Biochemist: How does a binder grip a surface where small, greasy side chains lie among charged ones, so that it must cover the former without stranding the latter? The target is a VOC domain-containing protein from Sphingomonadales, and the binder is a 63-residue minibinder.

Target sequence: MIKGVHHIAIGVPDIEKGLAFYRDVIGFDLDWRSDIPSDNVKAGAVVGLPGFEARMAMLKGANIRLELWQYSRPEPRDMCSDPSDLGYPHMALAVENIEAEHSRLSAAGMTFVGPPVDIGSQKAIYGRDPFGNIIELLEEA

Starting binder: MKERKLLDIVTVKAKDEEEALRLGEEEAKEEEEYREVLEAGRRYEAAIFKNKEGNYTVVFLEE

The two are predicted to dock like this:
Amino acid sequence: MIKGVHHIAIGVPDIEKGLAFYRDVIGFDLDWRSDIPSDNVKAGAVVGLPGFEARMAMLKGANIRLELWQYSRPEPRDMCSDPSDLGYPHMALAVENIEAEHSRLSAAGMTFVGPPVDIGSQKAIYGRDPFGNIIELLEEA
Amino acid sequence: MKERKLLDIVTVKAKDEEEALRLGEEEAKEEEEYREVLEAGRRYEAAIFKNKEGNYTVVFLEE
């Protein structure tokens, strides 16, 4: 029986920079972290990448966990896609005072497609984290 | 419109923003991209955020 969504994972080029953004600027709490050596056979079997090397962190938010991954083996491709591409196009962060968060996160290295847009019962805007991952800000009325 | 490039982002323990910036600059000098910007005299911005644990995050962006 599926019990729900446990977490979403995103790739970062450096785990400490990822934490500086997602833990220290965004405000997720660090749950636990691990450095995974290439000889961890069980980890390789779980992800389907024998001999991989990576650093990871599990972050905890109000209603979901966020997992950060920095792979060193294999070398990650930069797959920062467009919102129209197949896959997992974006993650949305629920915010209070979207105009203030837009300004604050712009200064922290997010790049937004524009100012927040009022679409009726909510305001929203797409942007990218400092690493290129698509993030939406959403404020419900 | 010109996208800004992340040169470094670092969290430091500091008593205030002035110390946080100084410590952040020391950490950023370990980054090749930050050093390249300094050596070339190119423009960058620094921003400082206090997190909920009372530490400071310093962000360096090339314009």
């Amino acid at each position: 029986m599926i019990k729900g969504v446990h977490h979403i994972a995103i790739g970062v080029p450096d785990i400490e920079k990822g934490l500086a953004f997602y833990r220290d600027v965004i405000g997720f709490d660090l749950d636990w972290r691990s450095d995974i050596p290439s000889d961890n056979v069980k980890a390789g079997a779980v992800v389907g990448l024998p001999g991989f090397e990576a650093r990871m962190a599990m972050l905890k938010g109000a209603n979901i966990r966020l997992e950060l991954w920095q792979y060193s083996r294999p070398e990650p491709r930069d797959m920062c896609s467009d919102p129209s591409d197949l896959g997992y196009p974006h993650m949305a962060l629920a915010v209070e005072n979207i105009e203030a968060e837009h300004s604050r996160l712009s200064a922290a290295g997010m790049t937004f497609v524009g100012p927040p847009v009022d679409i009726g019962s909510q305001k929203a805007i797409y942007g990218r984290d400092p690493f290129g991952n698509i993030i939406e800000l959403l404020e419900e009325a | 419109m010109k996208e800004r490039k992340l040169l470094d982002i670092v969290t430091v323990k500091a008593k205030d923003e002035e110390e946080a910036l100084r410590l952040g600059e020391e950490e950023a000098k370990e980054e090749e991209e930050y050093r390249e910007v300094l050596e070339a005299g190119r423009r960058y911005e620094a921003a400082i955020f206090k997190n909920k644990e009372g530490n400071y995050t310093v962000v360096f962006l090339e314009e």

Structural biologist: The starting design lays three strands and nearby loops against the target's helices and loops. All structures and binding effects here come from prediction, not laboratory measurement. Each step edits the incumbent, the best design so far.

Biochemist: Thr11, on the binder's first strand, hydrogen-bonds to target Asp24 and rests against it. What would you expect from aspartate in place of Thr11?

Structural biologist: Expect much weaker binding. No reliable pose emerges, probably because a hydrogen-bond donor gives way to a carboxylate facing another carboxylate.

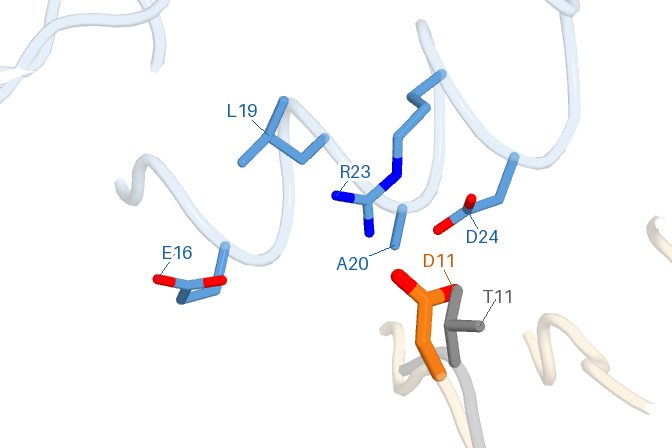
Aspartate at binder position 11, overlaid on the earlier pose near target Ala20, Arg23 and Asp24, with the old side chain gray, the new orange and target residues blue. Here and below, any dashes link polar atoms that lie close in one sampled model; the discussion ignores those that don't recur across predictions.

Biochemist: Ala47, on the second strand, touches target Ala107, and Val59, on the third, touches target Ala108. Do valine in place of Ala47 and leucine in place of Val59 make the binder less effective?

Structural biologist: Yes, less effective by prediction, with no dependable pose. Extra bulk may hold the sheet off those alanines, though neither edit can be singled out.

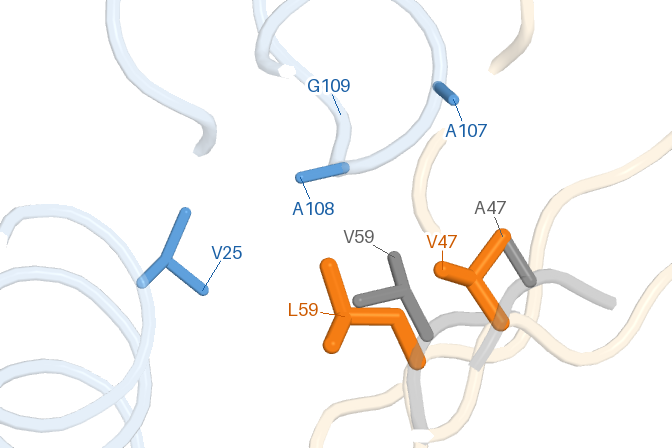
Valine at 47 and leucine at 59, with target Ala107 and Ala108.

Biochemist: Does tyrosine in place of Thr11, the partner of target Asp24, improve affinity?

Structural biologist: No, predicted affinity drops sharply, and the placement is uncertain. Tyrosine keeps a hydroxyl, but its ring presumably carries it too far out.

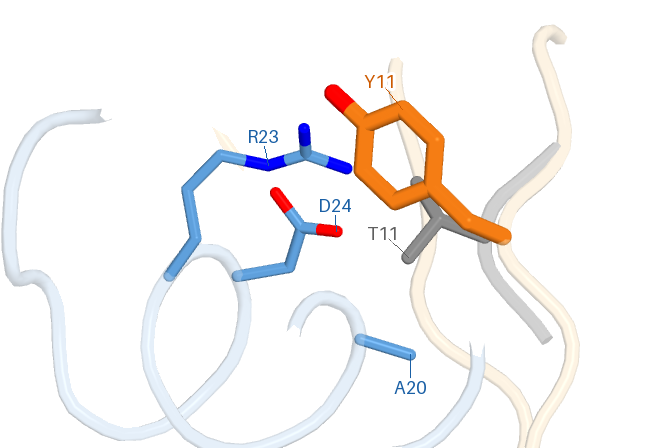
Tyrosine at 11, overlaid on the earlier pose near target Arg23 and Asp24.

Biochemist: Lys5, in the binder's opening loop, has no lasting target contact. With asparagine in place of Lys5 as the only difference, would binding stay the same?

Structural biologist: No, predicted binding increases greatly, and this becomes the incumbent. Asn5 only grazes target Gly109 and Thr111, but its neighbours change partners. Binder Glu3 packs on target Arg128 and makes a backbone hydrogen bond to target Thr111. Binder Arg4 gives up a bond to the target's Ser106 backbone and gains a salt bridge with target Asp78. The benefit seems to come from resettling the loop.

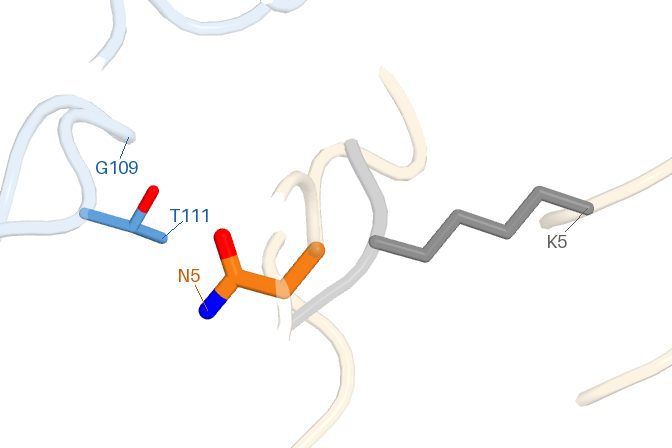
Asparagine at 5, with target Gly109 and Thr111.

Biochemist: Asn51, on the second strand, also hydrogen-bonds to target Asp24. Would aspartate in place of Asn51 raise or lower binding?

Structural biologist: Lower it greatly, the prediction says, leaving no credible pose. The shapes are nearly identical, which points to the lost amide donor and repulsion from Asp24.

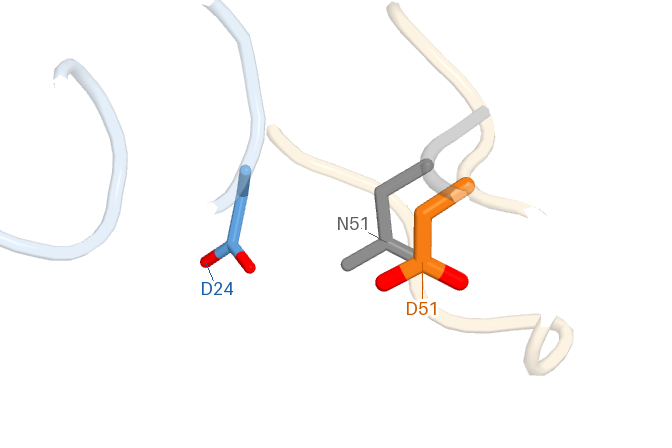
Aspartate at 51, overlaid on the earlier pose beside target Asp24.

Biochemist: Binder Glu3 touches target Cys80, Thr111 and Arg128, but sits near the like-charged target Asp82. Does arginine in place of Glu3 make a weaker binder?

Structural biologist: Yes, a weaker one in the model. Arg3 takes over target Asp78 and Phe131, which binder Arg4 loses. Binder Lys2 pairs with target Asp82 but approaches the positive target Arg128. The new arginine apparently displaces a useful one.

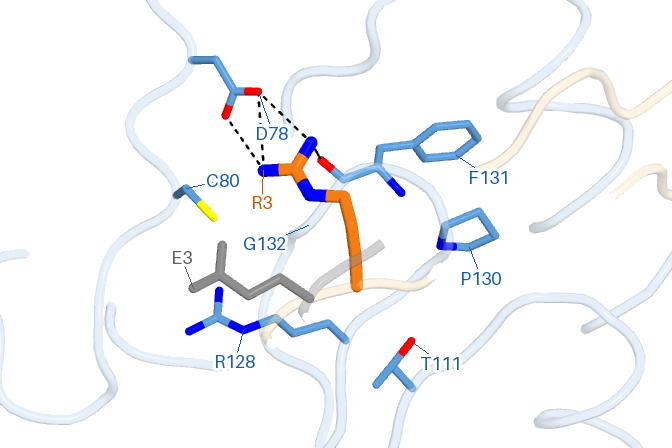
Arginine at 3, with target Asp78, Arg128 and Phe131.

Biochemist: In that loop, Met1 touches target Val113, and Leu6 covers target Pro130 and Phe131. What about proline in place of Met1 with phenylalanine in place of Leu6?

Structural biologist: Expect weaker binding. Pro1 holds nothing, Phe6 keeps only Pro130, and binder Glu3 and Arg4 lose their links to target Thr111, Arg128 and Asp78. Either edit could be unsettling the loop.

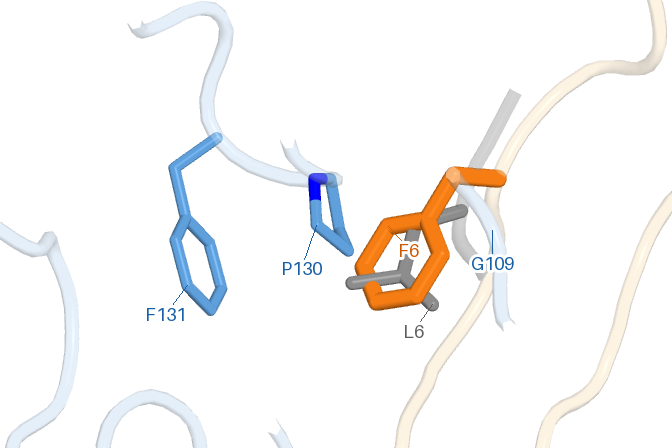
Phenylalanine at 6, with target Pro130 and Phe131.

Biochemist: Val10, on the first strand, skims target Ala20, while Thr57, on the third, packs against target Ala20 and Val25. Are histidine in place of Val10 and alanine in place of Thr57 less effective?

Structural biologist: No, they are predicted to be more effective, and both join the incumbent. His10 brushes target Lys17 and Ala20, Ala57 brushes target Ala20, Asp24 and Val25, and binder Glu3 leaves target Arg128. These contacts don't explain the gain or show which edit earns it.

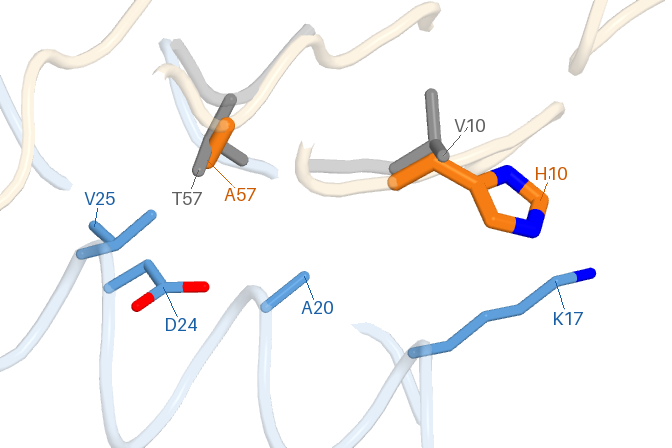
Histidine at 10 and alanine at 57, with target Lys17, Ala20, Asp24 and Val25.

Biochemist: Does proline in place of Thr11, still bonded to target Asp24, improve affinity?

Structural biologist: No, computed affinity drops steeply. The binder shifts, Pro11 lands on target Glu16 and Ala20, and the opening loop loses its bonds to target Asp78, Thr111 and Phe131. Proline donates no hydrogen bond and suits strands poorly. Taken with aspartate and tyrosine, it suggests this position needs a small, neutral donor.

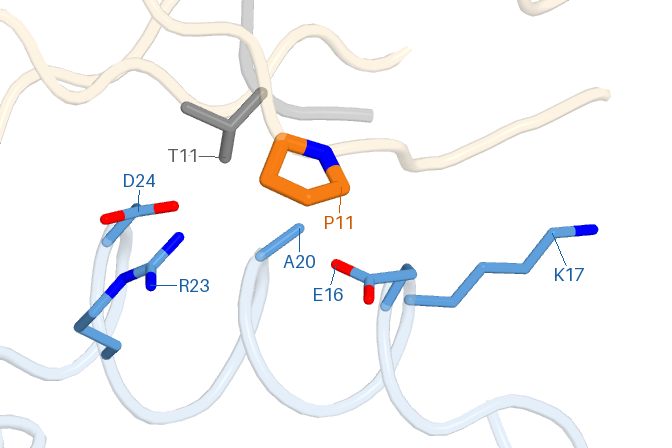
Proline at 11, with target Glu16, Ala20 and Asp24.

Biochemist: Leu6 lies on target Pro130 and Phe131, and Val59 on target Ala108. With lysine in place of Leu6 and threonine in place of Val59, would binding stay the same?

Structural biologist: No, modelled binding decreases greatly, without a trustworthy pose. Both edits bring polar groups to nonpolar contacts, so either could be costly.

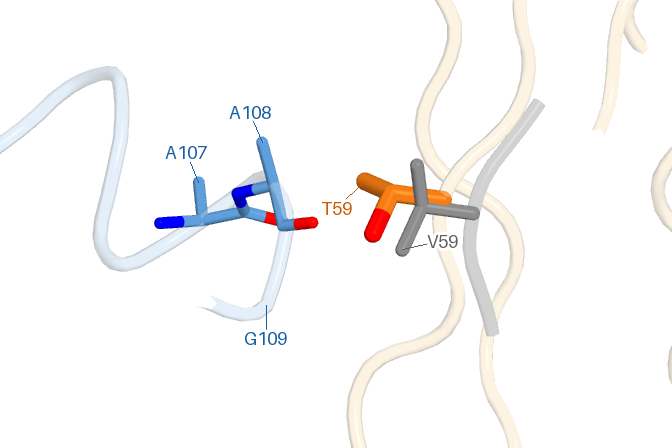
Threonine at 59, overlaid on the earlier pose near target Ala107 and Ala108.

Biochemist: In the binder's loops, Glu31 pairs with target Lys17, while Lys52 pairs with target Asp29 and bonds to the target's Gly27 backbone. Would valine in place of Glu31 and tyrosine in place of Lys52 raise or lower binding?

Structural biologist: Lower it substantially, by prediction, and no pose is convincing. Neither replacement can form a salt bridge, a likely cause, though their shares are unclear.

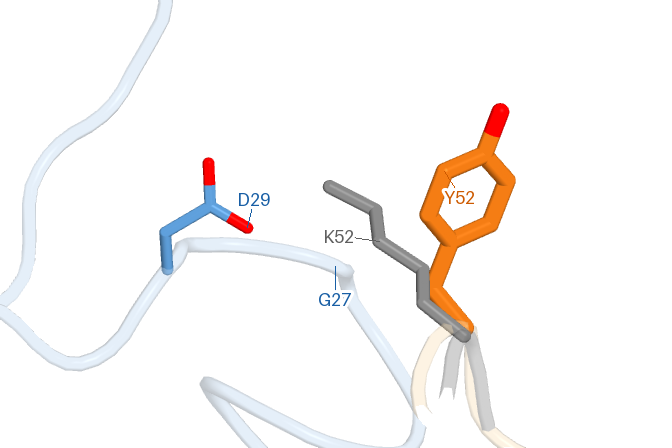
Tyrosine at 52, overlaid on the earlier pose near target Gly27 and Asp29.

Biochemist: Leu61, on the third strand, rests on target Ala107 and Gly109. Does tryptophan in place of Leu61 weaken the binder?

Structural biologist: Yes, it is predicted to be far weaker. Trp61 bonds to the target's Ala107 backbone, but binder Arg4 swings from target Asp78 and Phe131 back to target Ser106, and binder Glu3 releases target Thr111. The rigid ring may crowd the opening loop.

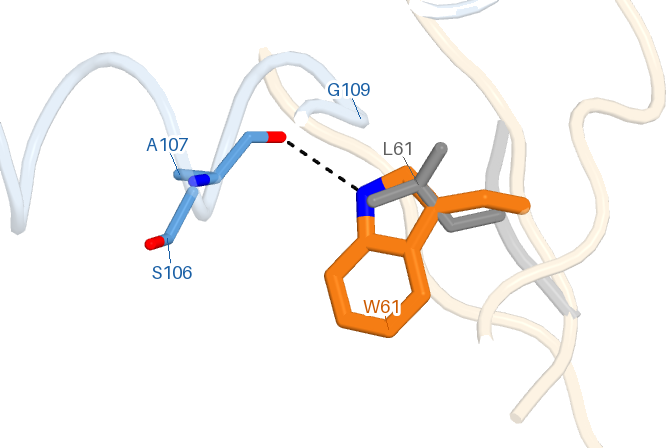
Tryptophan at 61, with target Ser106, Ala107 and Gly109.

Biochemist: Binder Arg4 pairs with target Asp78, bonds to the target's Phe131 backbone and packs on target Phe131 and Gly132. What would you expect from glutamate in place of Arg4?

Structural biologist: Expect weaker binding. Glu4 finds no stable partner, and binder Glu3 loses target Thr111. An acid can neither pair with aspartate nor donate to a carbonyl, so the loop probably loses its anchor.

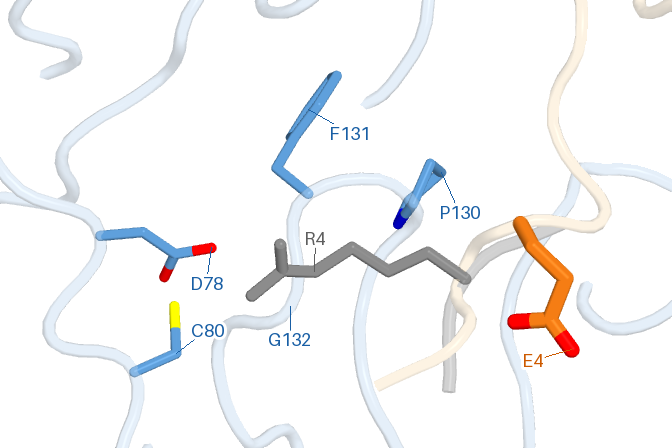
Glutamate at 4, with target Asp78, Phe131 and Gly132.

Biochemist: Is the binder less effective with just valine in place of Glu31, the partner of target Lys17?

Structural biologist: Yes, far less effective in the prediction. Val31 makes no lasting contact, and binder Arg4 slips off target Gly132. The salt bridge appears important, and its removal could account for the earlier paired result without any contribution from position 52.

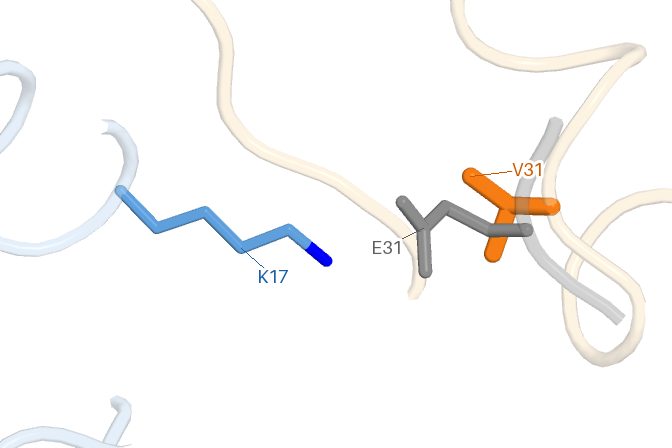
Valine at 31, with target Lys17.

Biochemist: Asn5 grazes target Gly109 and Thr111, and Leu6 covers target Pro130 and Phe131. Do glutamine in place of Asn5 and phenylalanine in place of Leu6 improve affinity?

Structural biologist: No, predicted affinity drops. Gln5 loses contact, Phe6 holds only Pro130, and the loop's bonds to target Asp78, Thr111 and Phe131 disappear. Both designs carrying Phe6 lose loop contacts, which makes it suspect, but neither isolates it.

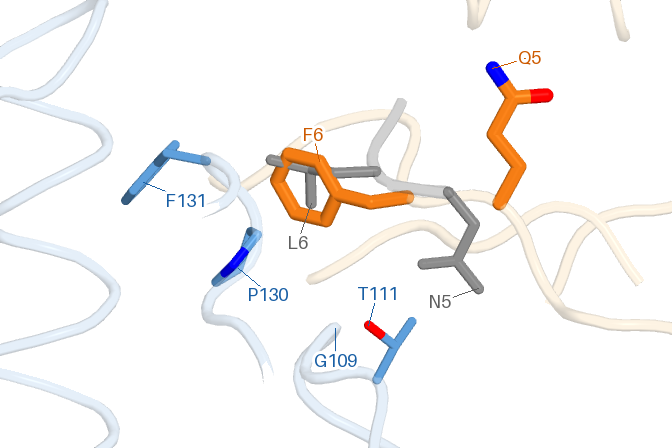
Glutamine at 5 and phenylalanine at 6, with target Gly109, Thr111, Pro130 and Phe131.

Biochemist: Ile9, on the first strand, packs against target Lys17, Ala20 and Phe21. With valine in place of Ile9, would binding stay the same?

Structural biologist: No, it is expected to decrease. Val9 keeps Lys17 and Ala20 but misses Phe21, so isoleucine's extra carbon seems to provide the necessary reach.

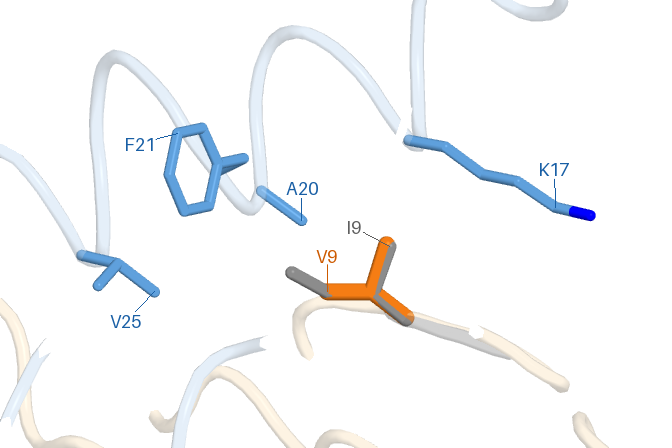
Valine at 9, with target Lys17, Ala20 and Phe21.

Biochemist: Would leucine in place of Val59 alone, opposite target Ala108, raise or lower binding?

Structural biologist: Lower it greatly, the model says, with no reliable pose. Leucine is just as greasy, so its length and branching probably misfit this close approach to the helix.

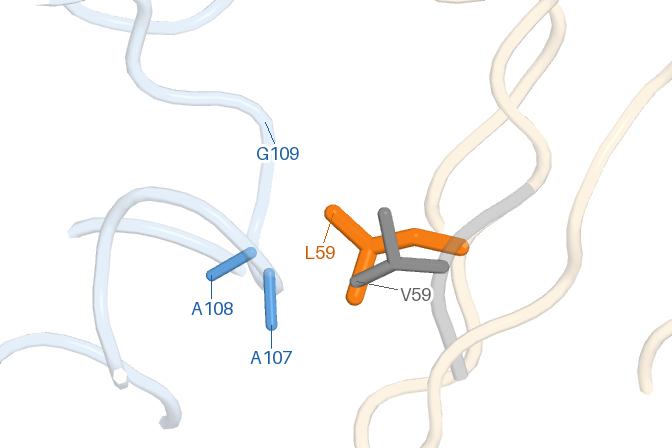
Leucine at 59, with target Ala107, Ala108 and Gly109.

Biochemist: Leu61 still rests on target Ala107 and Gly109. Does lysine in place of Leu61 make a weaker binder?

Structural biologist: No, a stronger one by prediction, and it becomes the incumbent. Lys61 keeps the packing on Ala107 and bonds to the target's Ser106 backbone. A slender, flexible chain can plausibly reach a free carbonyl at the helix end without tryptophan's crowding.

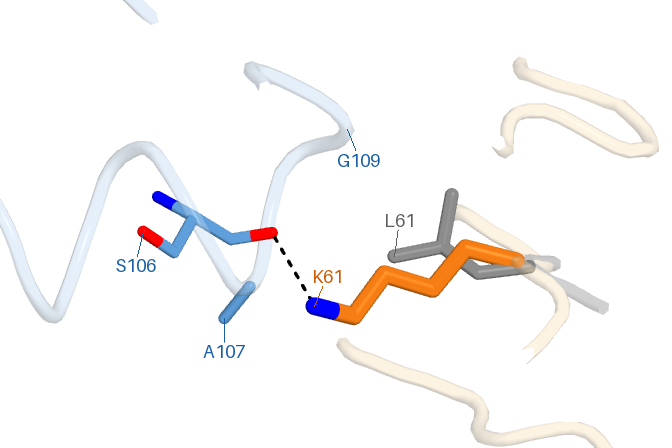
Lysine at 61, with target Ser106, Ala107 and Gly109.

Biochemist: What would you expect from threonine alone in place of Val59, which packs on target Ala108?

Structural biologist: Expect weaker binding. Thr59 keeps Ala108 and bonds to the target's Ala107 backbone, but binder Lys61 loses its packing on Ala107. The new bond may not repay burying a hydroxyl. Alongside leucine, this suggests both size and nonpolar character matter.

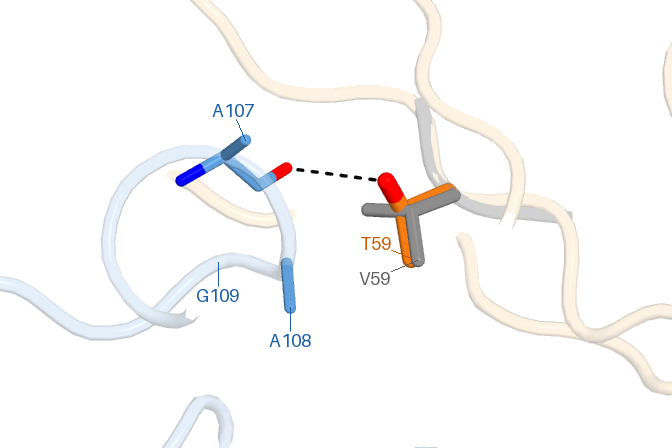
Threonine at 59, with target Ala107, Ala108 and Gly109.

Biochemist: Which design is best overall?

Structural biologist: The one carrying Asn5, His10, Ala57 and Lys61. It is predicted to bind far better than the start, with a confidently modelled interface.

Final binder: MKERNLLDIHTVKAKDEEEALRLGEEEAKEEEEYREVLEAGRRYEAAIFKNKEGNYAVVFKEE

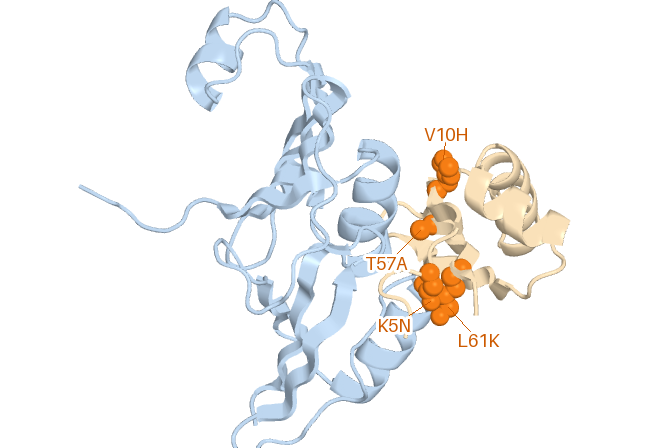
The final complex, with target pale blue, binder pale orange and side chains that differ from the start as orange spheres.

Biochemist: So what does this target want from a binder?

Structural biologist: The predictions favor closely fitted nonpolar side chains surrounded by matched polar ones. Binder Ile9 reaches target Phe21, and compact Val59 meets target Ala108. Binder Ala47, Phe49 and Leu6 add packing, though none is examined alone. Target Asp24 takes small, neutral donors at binder positions 11 and 51. Target Lys17 wants an acid at 31, with binder Asp8 also pairing there, while binder Lys52 meets target Asp29.

At the edges, they favor Arg4 for target Asp78 and the Phe131 backbone, flanked by binder Glu3 and Asn5, and a flexible lysine at 61 for the target's Ser106 backbone. Avoid acids facing target Asp24 or Asp78, tyrosine or proline at 11, a shorter chain at 9, extra bulk or polarity at 59, tryptophan at 61, and new contacts that come at the expense of the opening loop's hold.